Researcher: How does an antibody grip exposed beta strands where acidic and basic side chains sit side by side, with hydrophobic ones scattered among them? That is the problem at this site on archease from Candidatus Verstraetearchaeota.

The target is: MVYSYLDHPSDVYVHVVADSLEGIFEEAAKATFDVMIDVASVEDKEVIDIELDGIDLEQLLYKWIDHLLFLFDAKSFVISKAKVEKIEKINDKYVIKSKVFGEEYNPKKHGHKTGVKAMTYSLMKIVKNEKWEAFFVLDI

The starting Fv is: VH: EVQLVQSGAEVKKPGASVKVSCKASGYTFTNRYIYWVRQAPGQGLEWIGEIYPGRGNANFNEKFKSRATLTVDTSTSTAYLELSSLRSEDTAVYYCARLGVKDYWGQGTLVTVSS VL: DIQMTQSPSSLSASVGDRVTITCKASQNIRDWLAWFQQKPGKAPKGLIYSATSLQSGVPSRFSGSGSGTDFTLTISSLQPEDFATYYCQQDYGDTYTFGQGTKVEIK

Predicted structure:
């Protein structure tokens, strides 16, 4: 499971590879926070349970990252990791059941890198080859 | 401080139902699953199910799915387990828990089912 | 369902001994394993989450190791208060399964 950042003229273009769809959402969460702060400095002091749904996987990924940005911006919560227990299709919707581990944001501890304004649908792609891959753009 | 406080012991006859309460305090009730676990005398721990108070969804161990109901009252931060069609093998201590980085368990509720 | 098998089912040891309890999962659960301690007449207490991470307030003599299917709880120097039953528990997927327990008795 790995993430990297691809060339983009103005925003952050994220690439994620994982063995499962659940792993894609786990790595996407870590990649997003690693844009903004030193993710390795975050301790597991608190857990937040998150359950969301989307009409397709792309909307689910959008809502997933958007919700994590909300936790950062509105609740001052930074994550060390996410554990996605299950993504399943129920009644024509995809549902994510997950936990996020982390603590209250402290700029002196966690640093400050690049601010992310929003999750976008720009260049978004979720595909399964030998492994799962996802591509998405964070507006900075 | 996080606390989970359960309702008191119950004695029931076979075929009856029991409803155990679990009042949560010290955290945002809607943000965390409540897990229900039981332990029959001399036996191990058995997961019954879980509920997400933020959406009201519950998941169940298949063994209990037809007889167990999990509900919440967000106005009182209280979770409920109801178990119907009781039998003597349902005699156990019933626990609610909030599991994760820090685990918090209720004190347990003894339910005795006898004829 | 994911079956969790603990070994041994019971053991006797002296104060100061190193105690090792194992837990095997019927399938790969990554590091999604917790360890619990339960003393007679009391609710369970969490010791380890995510296979290796010590819960807050748990003495450092407790440690967890392993990933995938094979996991170990170690007590480096057994104390009188460690007489208890220990359970592993998986939270991989949408079910929660406990091992059958390991009773640790102090000689």
């Amino acid at each position: 499971m790995v993430y990297s950042y691809l060339d983009h003229p103005s925003d952050v273009y994220v690439h994620v590879v994982a063995d499962s769809l659940e792993g894609i959402f786990e790595e996407a969460a870590k990649a997003t926070f690693d844009v903004m702060i030193d993710v390795a400095s975050v301790e597991d002091k608190e857990v937040i349970d998150i359950e969301l749904d989307g009409i397709d996987l792309e909307q689910l990924l959008y809502k997933w990252i958007d919700h994590l940005l909300f936790l950062f911006d509105a609740k001052s919560f930074v994550i060390s990791k996410a554990k996605v227990e299950k993504i399943e299709k129920i009644n024509d919707k995809y549902v994510i059941k997950s936990k996020v581990f982390g603590e209250e944001y402290n700029p002196k501890k966690h640093g400050h890198k690049t601010g992310v304004k929003a999750m976008t649908y720009s260049l978004m792609k979720i595909v399964k080859n030998e492994k799962w891959e996802a591509f998405f753009v964070l507006d900075i | 401080e996080v606390q989970l406080v359960q309702s008191g012991a119950e004695v029931k006859k076979p075929g009856a139902s029991v409803k155990v309460s679990c009042k949560a305090s010290g955290y945002t009730f809607t943000n965390r699953y409540i897990y229900w676990v039981r332990q029959a005398p001399g036996q191990g721990l058995e997961w019954i199910g879980e509920i997400y108070p933020g959406r009201g969804n519950a998941n169940f161990n298949e063994k209990f799915k037809s007889r167990a109901t999990l509900t919440v009252d967000t106005s009182t931060s209280t979770a409920y387990l109801e178990l119907s069609s009781l039998r003597s093998e349902d005699t156990a201590v019933y626990y609610c828990a909030r599991l994760g980085v820090k685990d918090y368990w209720g004190q347990g509720t003894l339910v005795t089912v006898s004829s | 369902d994911i079956q969790m098998t603990q070994s041994p089912s019971s053991l006797s040891a002296s104060v100061g001994d190193r105690v090792t309890i194992t837990c095997k999962a019927s399938q790969n659960i990554r590091d999604w394993l917790a360890w619990f301690q339960q003393k007679p007449g009391k609710a369970p207490k969490g010791l380890i989450y995510s296979a290796t991470s010590l819960q807050s307030g748990v003495p450092s003599r407790f440690s967890g190791s392993g990933s995938g299917t094979d996991f170990t709880l170690t007590i480096s120097s057994l104390q009188p208060e460690d007489f208890a039953t220990y359970y592993c528990q998986q939270d991989y997927g949408d079910t929660y399964t406990f091992g059958q327990g390991t009773k640790v008795e102090i000689k």

Modeller: Every structure and binding effect here is a plausible computed guess, not a measurement. Numbering runs sequentially along each chain. Binder residues are marked heavy or light; the rest are the target's.

Researcher: Is heavy Y33R/Y52K good or bad for binding?

Modeller: Bad, by prediction. These tyrosines, in CDR-H1 and CDR-H2, lie against target D49, and between them hydrogen-bond to it and E51. Positive replacements might seem to suit those acids, but no reliable pose emerges, suggesting that charge cannot substitute for the rings' fit.

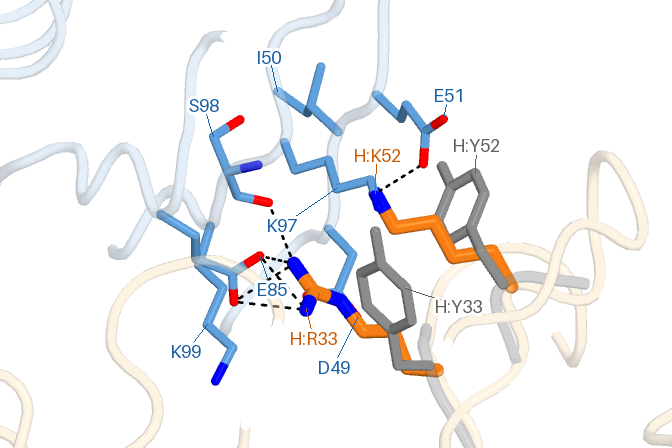
Heavy Y33R/Y52K near target D49, E51 and K97, with old side chains gray, new ones orange and target residues blue. In every panel, a dashed line is a polar contact in that particular model; only those that persist from model to model count as bonds in the text.

Researcher: What would you expect from light R30K/S50G?

Modeller: Expect much weaker binding. Light R30 in CDR-L1 forms a salt bridge with target E26, while light S50 in CDR-L2 hydrogen-bonds to K81 and K83. Lysine keeps the charge and glycine removes the hydroxyl, but the complex is too uncertain to assign blame.

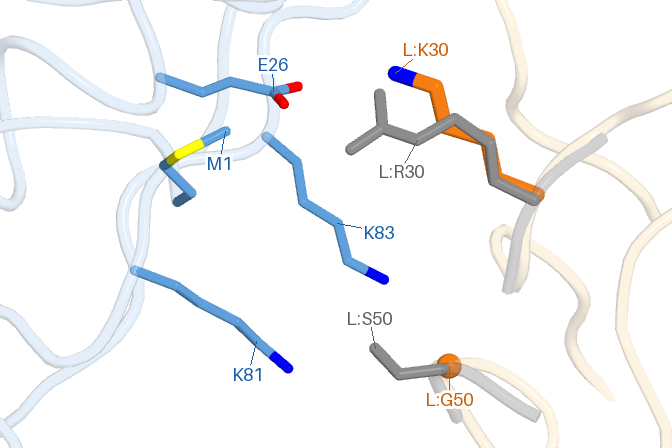
Light R30K/S50G near target E26, K81 and K83.

Researcher: Would skipping heavy N31K/L99P mean missing a better binder?

Modeller: No, predicted binding declines. Heavy N31 makes a backbone-to-backbone hydrogen bond with target D49, and heavy L99 only grazes target K99. Proline might distort CDR-H3, though without a dependable pose that is conjecture.

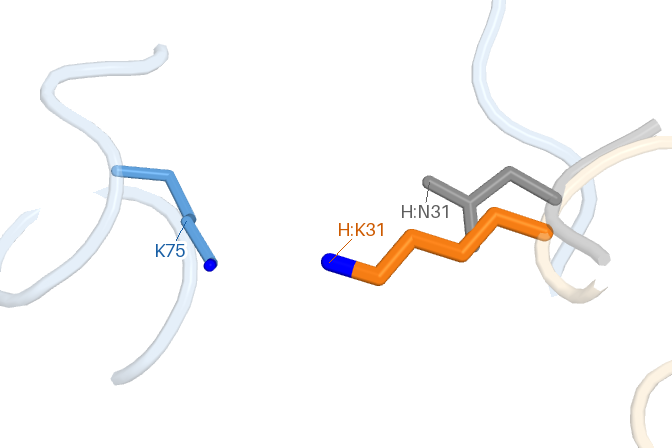
Heavy N31K near target K75.

Researcher: Good or bad: heavy Y52E/light Y49M?

Modeller: Very bad, as modelled. Glutamate puts a negative charge where the tyrosine lay against target D49 and E51, inviting repulsion. Methionine replaces a framework ring that rested on F101. Either could explain why this variant finds no settled placement.

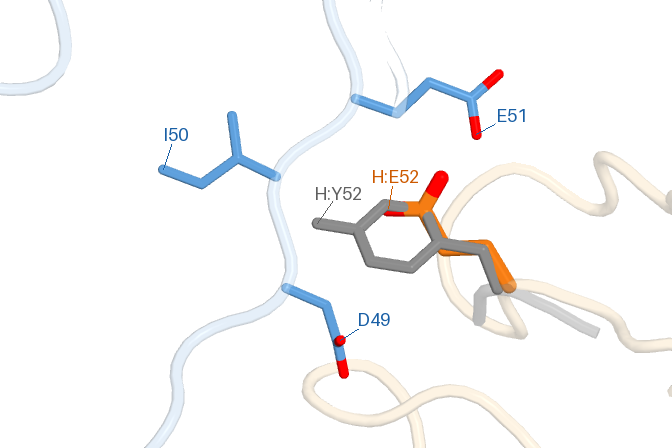
Heavy Y52E near target D49, I50 and E51.

Researcher: What should I expect from heavy N31M?

Modeller: Expect stronger binding, probably, so it becomes the template on which mutations are made. This CDR-H1 position keeps its backbone bond to target D49 and now also rests against I48. Methionine's flexible, nonpolar chain likely suits that isoleucine better than a short amide does.

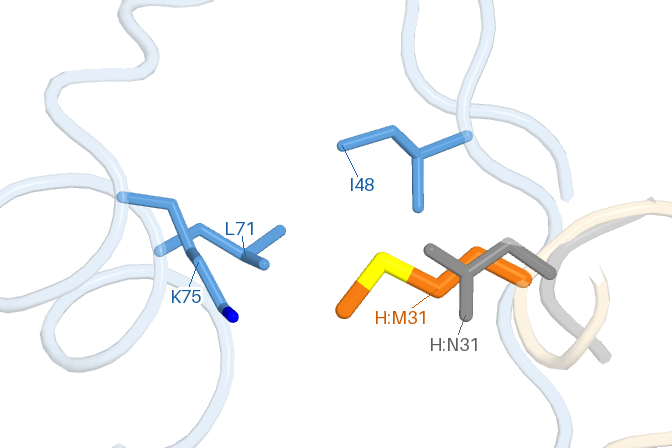
Heavy N31M near target I48, L71 and K75.

Researcher: Would I lose a better binder by dropping heavy M31I/R55G?

Modeller: No, computed binding falls sharply. Isoleucine retains methionine's contacts with target I48 and D49. Glycine, however, gives up the CDR-H2 arginine's salt bridges to E51 and D53. That is the likelier cause, although the mutations are not separated.

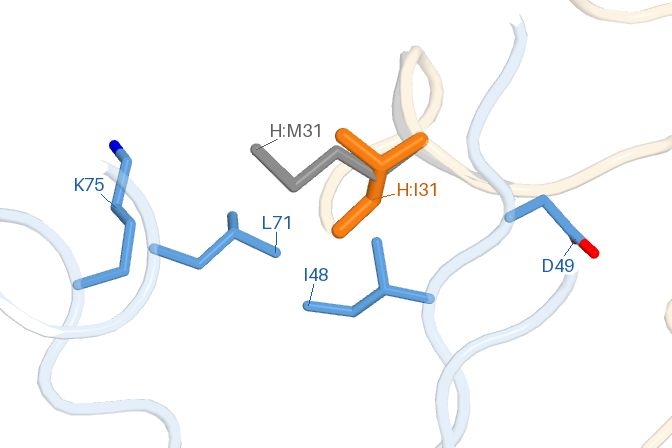
Heavy M31I near target I48, D49, L71 and K75.

Researcher: Is light Y49L/D94L good or bad?

Modeller: Predicted to be very bad. In the template, light Y49 touches target F101 and hydrogen-bonds to D44, while light D94 in CDR-L3 forms a salt bridge with K86. Leucine side chains can make neither polar interaction, which may matter, but their placement is unreliable.

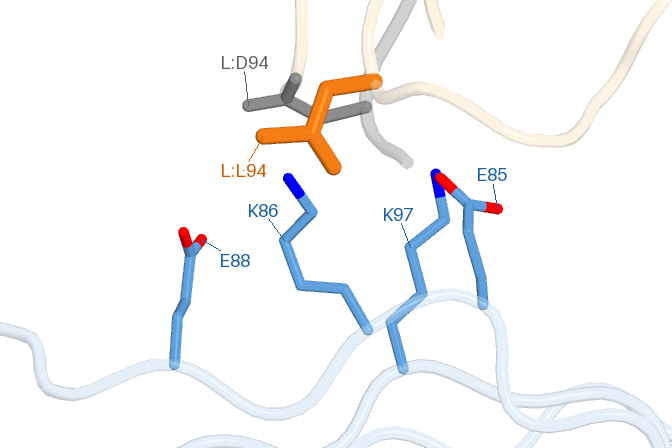
Light D94L near target K86, E88 and K97.

Researcher: And what would light D94N do alone?

Modeller: Expect roughly unchanged binding, so the template keeps aspartate. Asparagine loses the bridge to target K86 and merely brushes E88 and K97. It also removes a negative charge close to E88, so loss and relief may cancel.

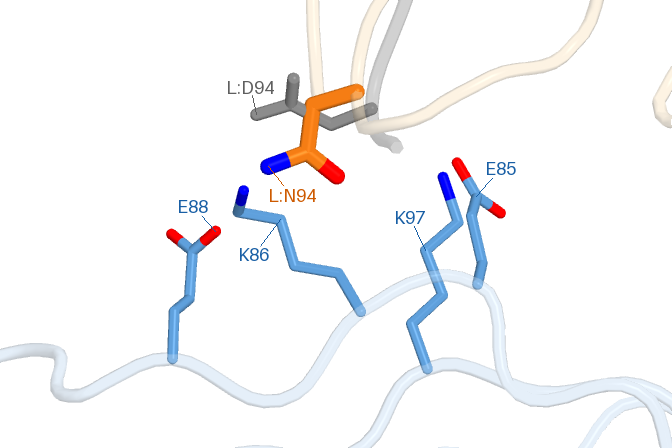
Light D94N near target K86, E88 and K97.

Researcher: If I omit heavy R32W/Y52R, do I miss an improvement?

Modeller: No, predicted binding is far weaker. Heavy R32 in CDR-H1 bonds to the backbone of target V47 and pairs with the charge of D49, whose backbone heavy Y52 holds. Replacing both plausibly loosens the grip on that strand; no trustworthy pose remains to show how.

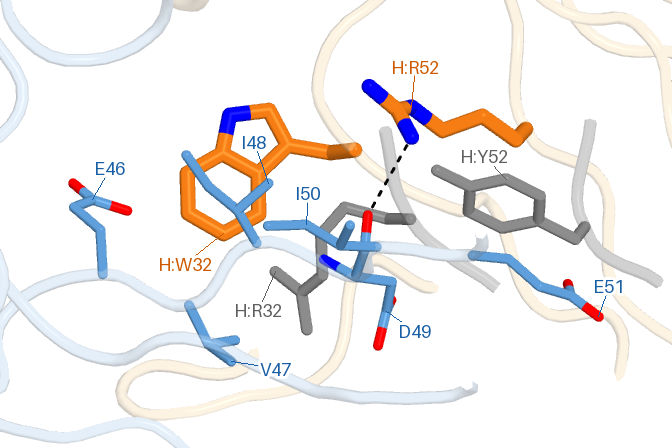
Heavy R32W/Y52R near target V47, D49 and E51.

Researcher: Heavy Y52W by itself: good or bad?

Modeller: Very bad in the prediction, with no well-defined complex. Tryptophan is still aromatic, but it is bulkier and lacks the hydroxyl that reaches the backbone of target D49. This position apparently needs more than just a ring.

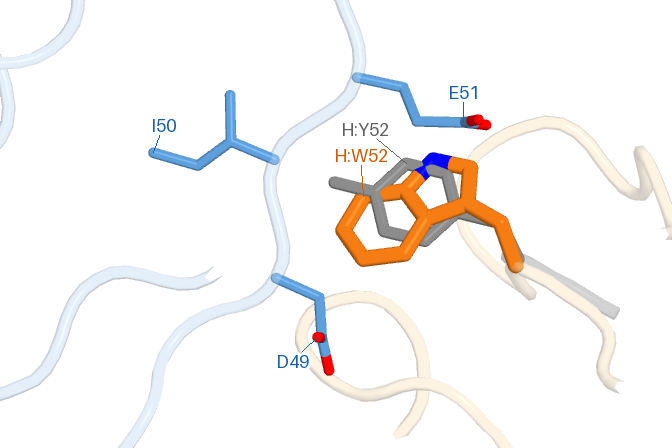
Heavy Y52W near target D49, I50 and E51.

Researcher: What do you expect of light D91L/Y92S?

Modeller: Stronger binding is expected, and both join heavy M31 in the template. Light D91 in CDR-L3 sat near target E85, acid beside acid, while light Y92 had no consistent contact. Both replacements only skim E85, so relief of repulsion is plausible, though neither mutation can be credited alone.

Elsewhere, light R30 trades its E26 bridge for a hydrogen bond to the E85 backbone, and light Y96 gains one to K97. Light Y49 loses its bond to D44, and light D94 sits less snugly against K86.

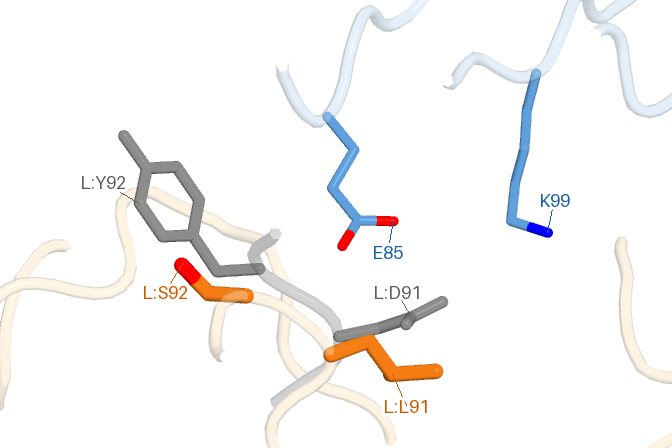
Light D91L/Y92S near target E85 and K99.

Researcher: Would leaving out heavy R55T/light R30H cost me a better binder?

Modeller: No, modelled binding weakens. Threonine hydrogen-bonds to target E51 but cannot reproduce arginine's salt bridges to E51 and D53, and histidine loses the bond to the E85 backbone. Both replacements probably lack the reach of arginine.

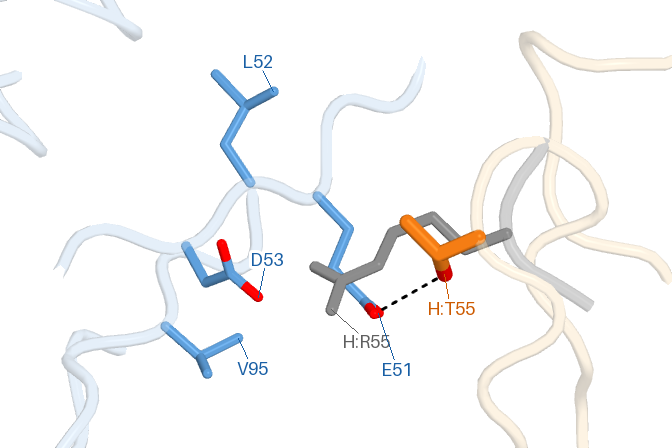
Heavy R55T near target E51 and D53.

Researcher: Good or bad for binding: heavy N57A/light Y96F?

Modeller: Very bad, by prediction. Alanine removes a CDR-H2 hydrogen bond to target E51. Phenylalanine, lacking the hydroxyl, loses the CDR-L3 bonds to E85 and K97. Heavy Y33 and heavy E50 also lose hold of K97, suggesting that small polar groups support a network spanning both chains.

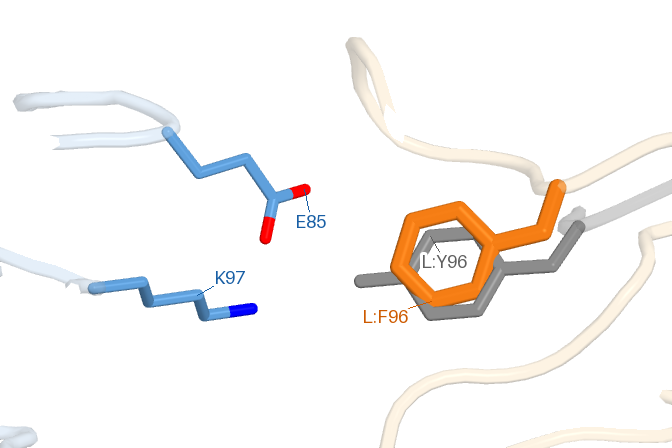
Light Y96F near target E85 and K97.

Researcher: What would happen with heavy Y52W/light L91F?

Modeller: Expect weaker binding. Tryptophan still lies against target D49 but loses the backbone bond and the E51 contact, and heavy R55 no longer nestles against E51. Phenylalanine, like leucine, hardly reaches E85, so tryptophan is the likelier culprit, consistent with its effect alone.

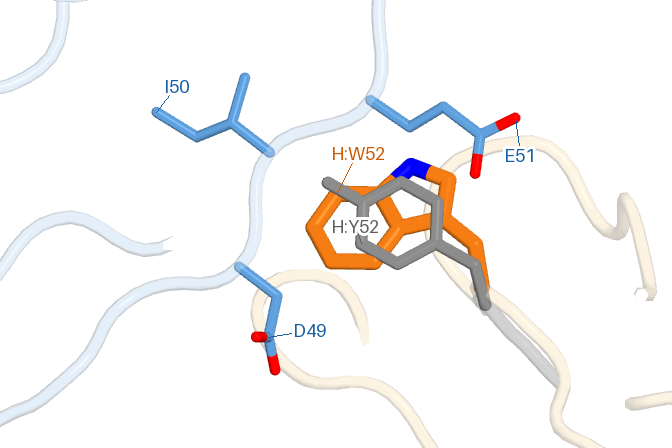
Heavy Y52W in this variant, near target D49, I50 and E51.

Researcher: Which design comes out best?

Modeller: The one carrying heavy N31M and light D91L/Y92S. Its predicted binding is far better than the starting Fv's, with moderate confidence in the interface.

Its sequence is: VH: EVQLVQSGAEVKKPGASVKVSCKASGYTFTMRYIYWVRQAPGQGLEWIGEIYPGRGNANFNEKFKSRATLTVDTSTSTAYLELSSLRSEDTAVYYCARLGVKDYWGQGTLVTVSS VL: DIQMTQSPSSLSASVGDRVTITCKASQNIRDWLAWFQQKPGKAPKGLIYSATSLQSGVPSRFSGSGSGTDFTLTISSLQPEDFATYYCQQLSGDTYTFGQGTKVEIK

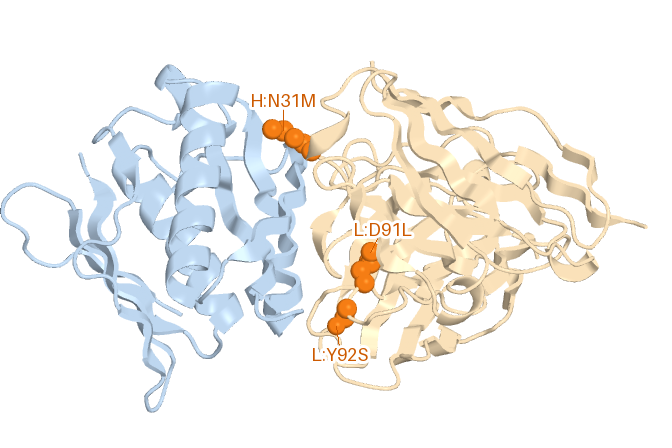
The whole final complex, target pale blue and binder pale orange, with heavy M31, light L91 and light S92 as orange spheres.

Researcher: So what does this target want from a binder?

Modeller: Along the target strand from V47 to D53, the predictions favor arginines at heavy 32 and 55 to meet the acids, tyrosines at heavy 33 and 52 to combine packing with hydrogen bonds, and methionine at heavy 31 to cover I48. They also favor keeping the polar groups of heavy N57 and light Y96, and the contacts of light R30, light Y49 and light S50, though that evidence comes from paired mutations.

Light 91 and 92 fare better as leucine and serine, while light 94 accepts aspartate or asparagine. The predictions argue against placing acid beside acid without a compensating partner, shortening the arginines, or swapping a hydrogen-bonding tyrosine for a ring without its hydroxyl.